The target is the UPF0102 protein AKJ09_06638 from Myxococcota: MSPLPASHARGRAAEQAAAEWLLQRGFRVLWRNLRIGALELDIVAKKDDLVVIVEVRTRGRGSFESALGSISPAKQRLLLRGARGLWRGRLAKMPDVARVRIDVAAVTFGDDDAPSIEWIAGAITE

The starting design is a 74-residue minibinder: SDIYFNYGYNDTIRGRFLFAMDEILDKIMDYLIEKFKKENGGKDPSEEQLAEIADILDAAEKKFLDAFDKENKQ

Predicted structure:
């Protein structure tokens, strides 16, 4: 089996870095790349009564674009609808979920391939 | 607040209304996406085109909720 293309490898590495960031902070990852209808959610994680949807972005070295600024208004609206779909289809059945939040994680890889993450908690709201 | 509240069917009549309405609108969204694909050679909508479809449904949702709130506020 041939290795994944370089762009896919970076995207997977960015998602993995974001997942590890969450694990270090006591979250449990519930789903990755979860399809909710026509929408796809990068990471869904839970800690206590909070569920966080994380949109993961990979930024090039030297990028000056902020994590939130890299997400188009159209994408932001789609993420909000995805959050409602996630609630309706999955979370409403879970007795200990009280809150949903949408975070953005912008991941930059340095010269040593070490990830650097700009994390914006609650980046996308109604 | 950055936190969505639970819309659950075990909370309020308003919550149950929202749940039912969103379920119907999701099915309509699926229908509209399939219609787009049939009209466009099987291609998925772009992110912008998806957002346009979702905006139509969000506007409808707002109107239904506003009507519900008006009827149940008075």
């Amino acid at each position: 089996m041939s290795p994944l293309p370089a762009s896919h490898a970076r995207g997977r590495a960015a998602e993995q870095a974001a997942a590890e960031w969450l694990l270090q902070r006591g979250f449990r990852v519930l789903w990755r790349n979860l399809r909710i209808g026509a929408l796809e959610l990068d990471i869904v994680a839970k800690k206590d009564d909070l569920v966080v949807i994380v949109e993961v972005r990979t930024r090039g070295r030297g990028s000056f674009e902020s994590a939130l600024g890299s997400i188009s208004p159209a994408k932001q609206r789609l993420l909000l609808r995805g959050a409602r779909g996630l609630w309706r289809g999955r979370l409403a059945k879970m007795p200990d979920v009280a809150r949903v939040r949408i975070d953005v994680a912008a991941v930059t890889f340095g010269d040593d391939d070490a990830p650097s993450i700009e994390w914006i908690a609650g980046a996308i709201t109604e | 607040s950055d936190i969505y509240f639970n819309y659950g069917y075990n909370d309020t009549i308003r919550g149950r209304f929202l749940f039912a309405m969103d379920e119907i609108l999701d099915k309509i969204m699926d229908y509209l996406i399939e219609k787009f694909k049939k009209e466009n050679g099987g291609k998925d909508p772009s992110e912008e085109q998806l957002a346009e479809i979702a905006d139509i449904l969000d506007a409808a949702e707002k109107k239904f909720l506003d009507a519900f709130d008006k009827e149940n506020k008075q």

The site centres on an arginine-rich target helix, where R77, R81, R84 and R88 lie among the nonpolar A74, L78 and W87. Arginine offers a positive tip for salt bridges and a long stem for nonpolar contact, and the starting binder uses both. Its first helix contributes F19, D22, D26 and M29, and its second contributes D55, L57 and D58, with L50 against target L78. A loop near the binder's N terminus reaches target W87.

All structures and binding outcomes here come from computation, and none from experiment. Each candidate is made from, and compared with, the best design so far, called the incumbent.

The first candidate combines F19Y and D30P in the binder's first helix, and predicted binding is much stronger. Tyrosine keeps the aromatic contact with target R88 while adding a hydroxyl, and proline rests on target A38, where aspartate only grazed target G37. The binder also shifts, bringing its Y7 against target A83 and R84 and its Y9 against target W87. Neither substitution can be credited separately, and both carry forward in the new incumbent.

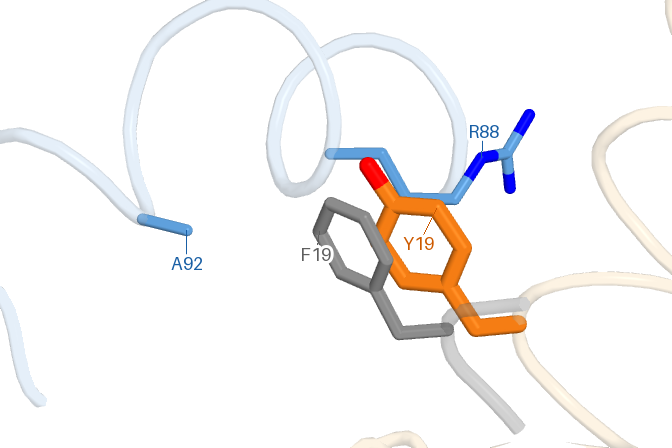
F19Y is shown with target R88 and A92, with the old side chain gray, the new one orange and target residues blue. Throughout, dashed lines are the polar contacts of just the one model drawn; the text goes by what most predictions agree on, which may be fewer bonds.

Next comes E47D, in the second helix, which is predicted to improve binding. Glutamate makes a hydrogen bond to target S72, whereas the shorter aspartate keeps the charge but only brushes target S72 and A74. The contacts do not explain the gain. D47 joins the incumbent.

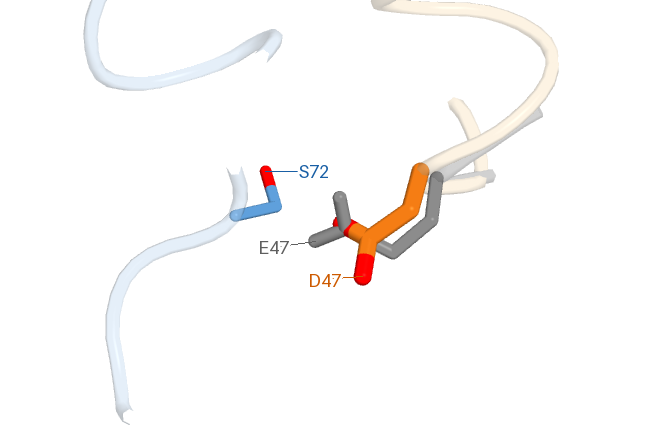
E47D is shown beside target S72.

D22Q, in the first helix, is predicted to weaken binding greatly. Aspartate forms a salt bridge with target R84, which neutral glutamine cannot, although it touches target G85 and hydrogen-bonds to target R88. The binder moves, and its Y7 leaves target A83, R84 and W87. The negative charge probably helps position the binder along the arginines, and D22 stays.

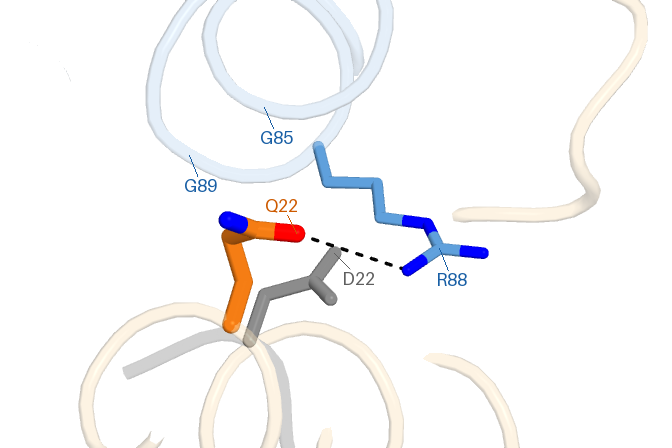
D22Q is shown with target G85, R88 and G89, with the old binder overlaid on the new pose.

With D47F in the second helix, predicted affinity is much lower. The ring lies against target K75 and L78, making more contact than aspartate does. However, the pose changes: binder D22 loses its backbone hydrogen bond with target R88, and binder Y7 leaves target A83. A local gain can apparently cost more elsewhere. The incumbent keeps D47.

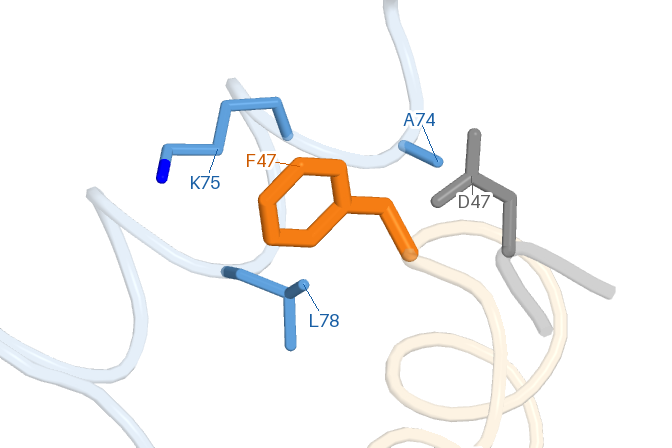
D47F appears with target A74, K75 and L78, with the old binder overlaid on the new pose.

Y19K, in the first helix, is predicted to be highly damaging. Tyrosine lies against target R88, while lysine finds no lasting partner, and the backbone hydrogen bond between binder D22 and that arginine disappears. A flat ring plausibly suits arginine better than a flexible chain carrying the same positive charge. Y19 is retained.

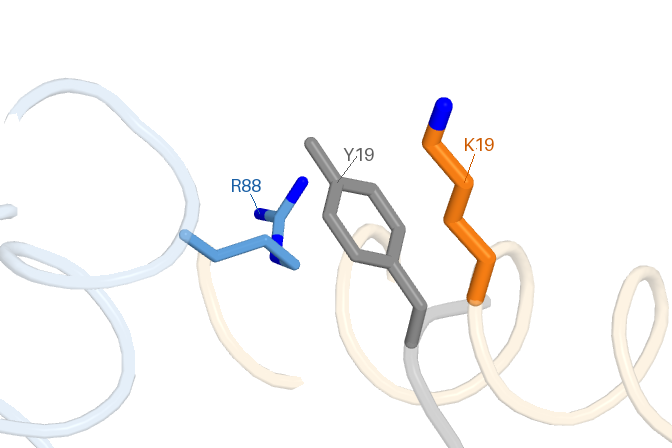
Y19K is shown next to target R88.

In the binder's N-terminal loop, I3A is predicted to be tolerated, with binding essentially unchanged. Isoleucine touches target V100 and I102 and shares a main-chain hydrogen bond with V100, while alanine only skims target R99, V100 and R101. This suggests that the isoleucine's contacts contribute little overall. With no advantage to the candidate, the incumbent stands.

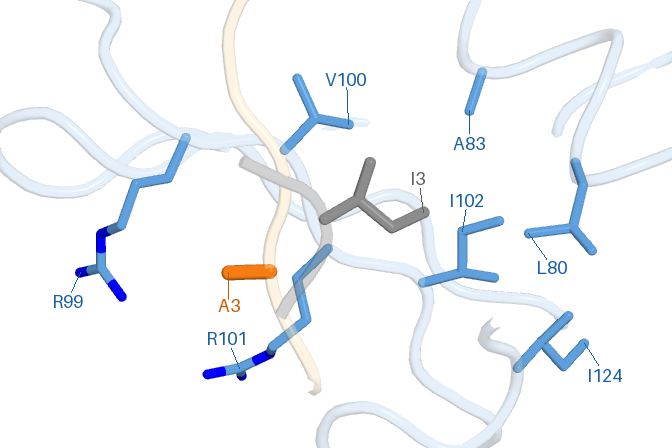
I3A is shown among target residues including R99, V100, R101 and I102.

Pairing Y19K with A54L, in the second helix, makes predicted binding far weaker. Lysine again loses the contact with target R88. Alanine nestles against target R77 and L78, with a backbone hydrogen bond to R77, whereas leucine meets target R81 in a shifted pose. Because Y19K alone already carries a large penalty, this candidate says little about leucine itself. Neither substitution is kept.

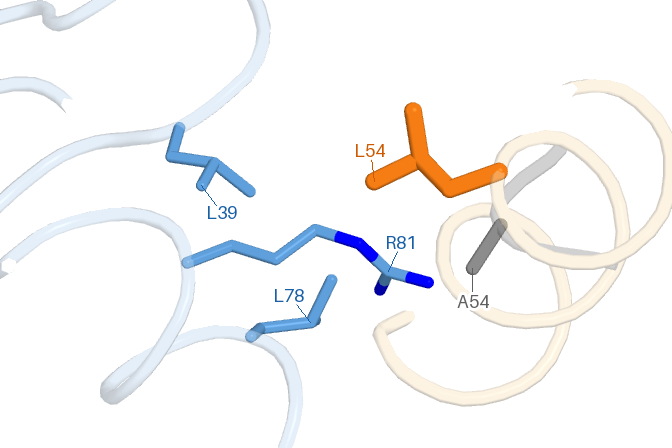
A54L is shown with target L39, L78 and R81, with the old binder superimposed on the new pose.

F5M in the loop and A54W in the second helix are together predicted to impair binding severely. Position 5 trades a main-chain hydrogen bond with target A98 for contact with target W87 and V100. Tryptophan, like leucine, meets target R81 in place of R77 and L78. Elsewhere, binder E23 loses its salt bridge to target R88. Bulk at position 54 may disturb the fit, but methionine could also be responsible. The incumbent is unchanged.

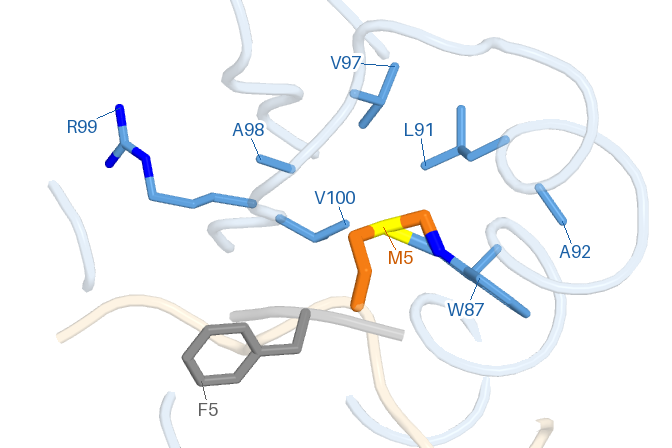
F5M is shown among target residues including W87, A98 and V100.

The next candidate alters both helices with E23W and E61N, and its predicted affinity is lower. Binder E23 forms a salt bridge with target R88, which tryptophan hardly contacts. Binder E61 pairs with target R81 and R84, while asparagine keeps only a hydrogen bond to R81. Lost charge pairing is a likely cause, though each position's share is unknown. Both glutamates stay.

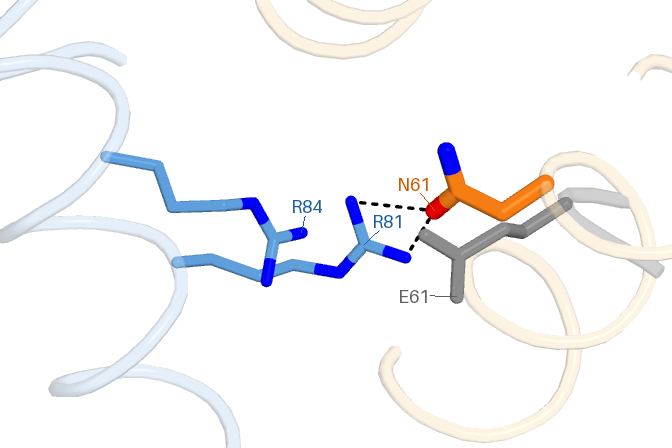
E61N is shown with target R81 and R84.

Predicted binding is much weaker with M29H, in the first helix. Methionine reaches across target A38, L39, L78 and R81, but histidine retains only A38 and L78. A flexible, nonpolar chain probably fills this largely hydrophobic patch better than a rigid, polar ring. The incumbent keeps M29.

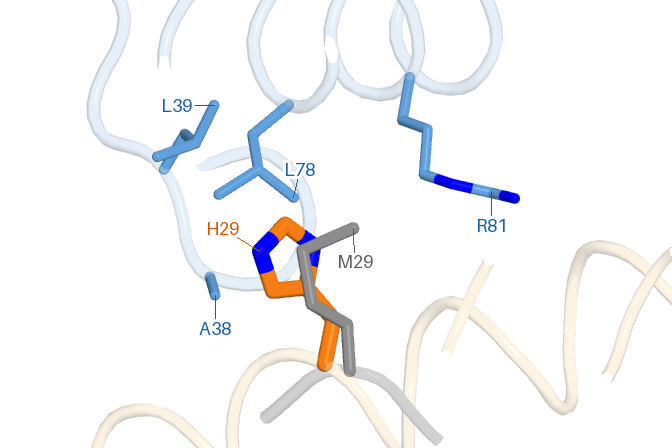
M29H is shown against target A38, L39, L78 and R81.

D2Q in the loop, combined with A54F in the second helix, is predicted to weaken binding sharply. Glutamine gives up the salt bridge to target R99. Phenylalanine spreads over target A38, L39, L78 and R81 but loses alanine's backbone hydrogen bond to target R77. The binder repositions, and its Y9 loses contact with target W87 and a hydrogen bond to target R88. The missing charge, the added bulk or both may be at fault, and the candidate is set aside.

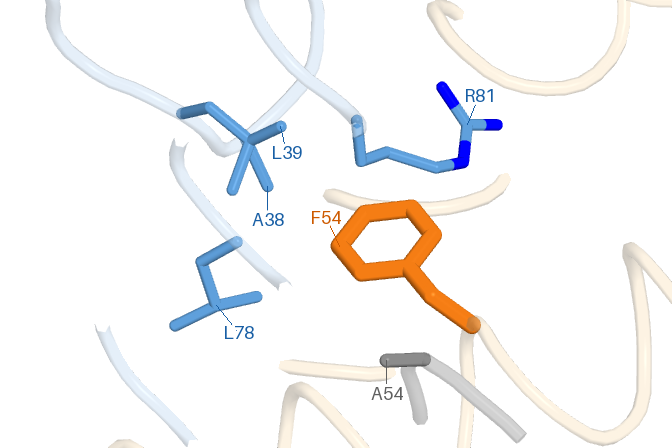
A54F appears with target A38, L39, L78 and R81, with the old binder overlaid on the new pose.

P30D, which restores the starting residue, and A51E, in the second helix, are together predicted to strengthen binding. Where proline simply rests on target A38, aspartate now touches target G37 as well and hydrogen-bonds to the A38 backbone. Glutamate, like the alanine before it, only grazes target A74 and R77, though its charge may suit the positive surroundings. Binder I33 gains contact with target L39, binder L50 meets target K75, and binder D47 hydrogen-bonds to target S72. The effects of the two substitutions cannot be separated, and this candidate becomes the incumbent.

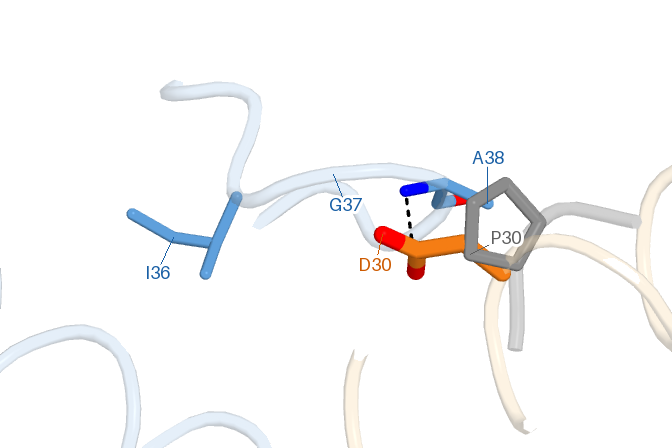
P30D is shown beside target I36, G37 and A38.

I53L and D55E, both in the second helix, give much lower predicted affinity. Leucine touches target L78 just as isoleucine does, but glutamate fails to keep aspartate's salt bridge to target R77. Binder D47 and L50 also lose target S72 and K75, respectively. Since the pair preserves charge and hydrophobicity, side-chain length or branching appears to matter here. Neither substitution carries forward.

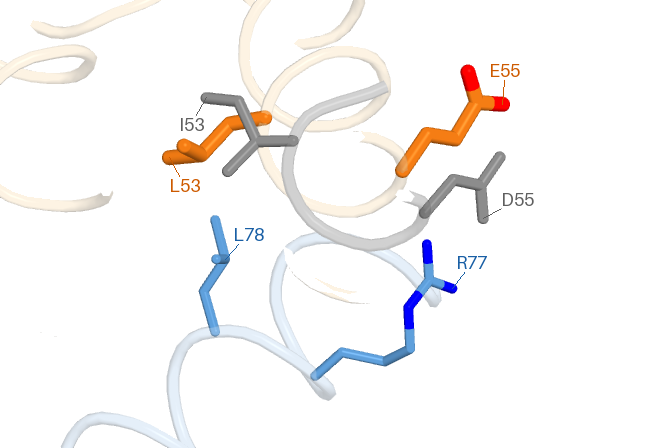
I53L and D55E are shown with target R77 and L78.

A candidate with N6Y in the loop and E51M in the second helix has far weaker predicted binding. Position 6 makes only glancing contact with target W87 either way, and methionine loses glutamate's faint contact with target A74 and R77. These small local changes explain little, although farther away binder E23 loses its salt bridge to target R88 and binder Y7 leaves target A83. The incumbent holds.

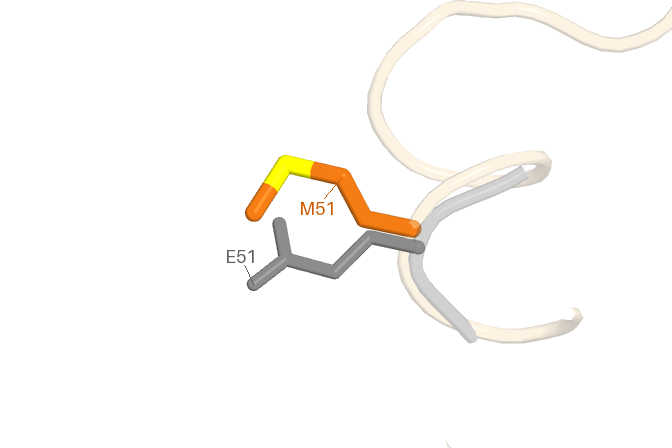
E51M is shown with the old binder overlaid on the new pose and no target residue near enough to draw.

Y19K, applied alone to the present incumbent, is predicted to impair binding. Lysine scarcely reaches target R88, against which tyrosine rests, and that arginine also loses its backbone hydrogen bond with binder D22 and its salt bridge with binder E23. The penalty is smaller than before, but its recurrence in a new background supports a preference for the ring over a positive charge. Y19 stays.

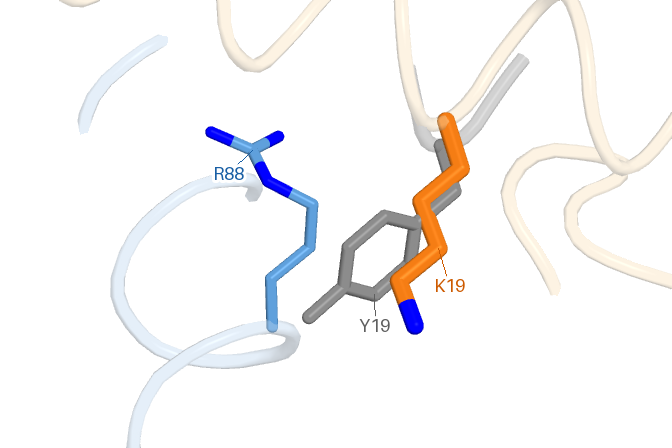
Y19K is shown with target R88.

F5P in the loop and D58N in the second helix are jointly predicted to be damaging. Proline settles against target W87 and A98, where phenylalanine in this incumbent only brushes target A98 and R99. Asparagine forfeits aspartate's salt bridges to target R77 and R81. Binder D22 and D26 form new salt bridges with target R81, but binder D47 and L50 lose target S72 and L78. The lost charge is a plausible cause, though proline's restricted backbone may contribute. Neither substitution is adopted.

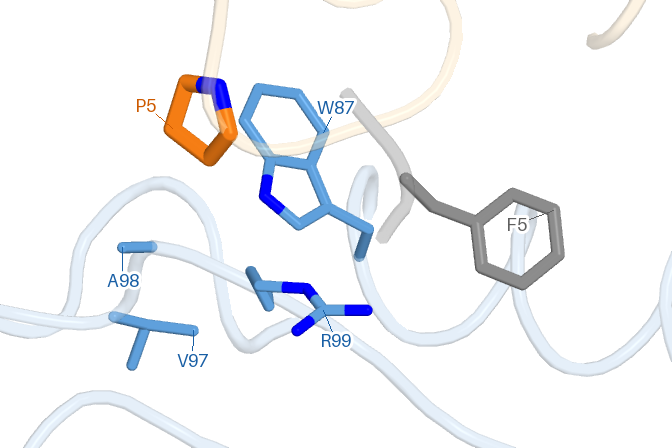
F5P is shown with target W87, V97, A98 and R99, with the old binder superimposed on the new pose.

The best design overall is the incumbent produced by P30D and A51E: SDIYFNYGYNDTIRGRFLYAMDEILDKIMDYLIEKFKKENGGKDPSDEQLEEIADILDAAEKKFLDAFDKENKQ

It differs from the start by F19Y, E47D and A51E, since position 30 has returned to aspartate. Its predicted binding is much stronger than the starting design's, and its interface is modelled with confidence.

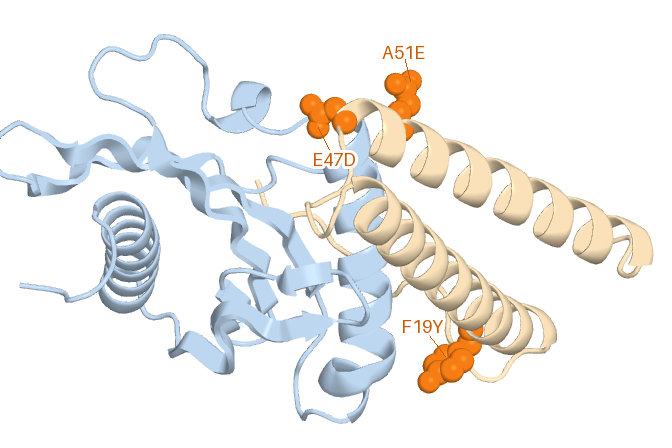
The final complex is shown with the target pale blue, the binder pale orange and the side chains that differ from the start as orange spheres.

Against this target, the predictions favor a binder that lines the arginine helix with acidic side chains. Binder D22 pairs with target R84, E23 and D26 with target R88, and D55, D58 and E61 with the stretch covering target R77, R81 and R84. Aromatic rings complement those charges, with binder Y19 on target R88 and binder Y7 and Y9 around target W87. The patch at target L39, L78 and the stem of R81 suits nonpolar chains, notably binder M29, accompanied by I33, L50, I53 and L57. At the edges, the favored design has aspartates at 30 and 47, hydrogen-bonded to target A38 and S72, and glutamate at 51.

The predictions argue against glutamine at binder position 22, lysine at 19, histidine at 29 and phenylalanine at 47. More tentatively, because the evidence comes from paired substitutions, they favor keeping position 54 small and leaving the acids at 2, 23, 55, 58 and 61 intact. They give no reason to pursue extra local contact at the expense of the acids and rings arranged around the target's arginines.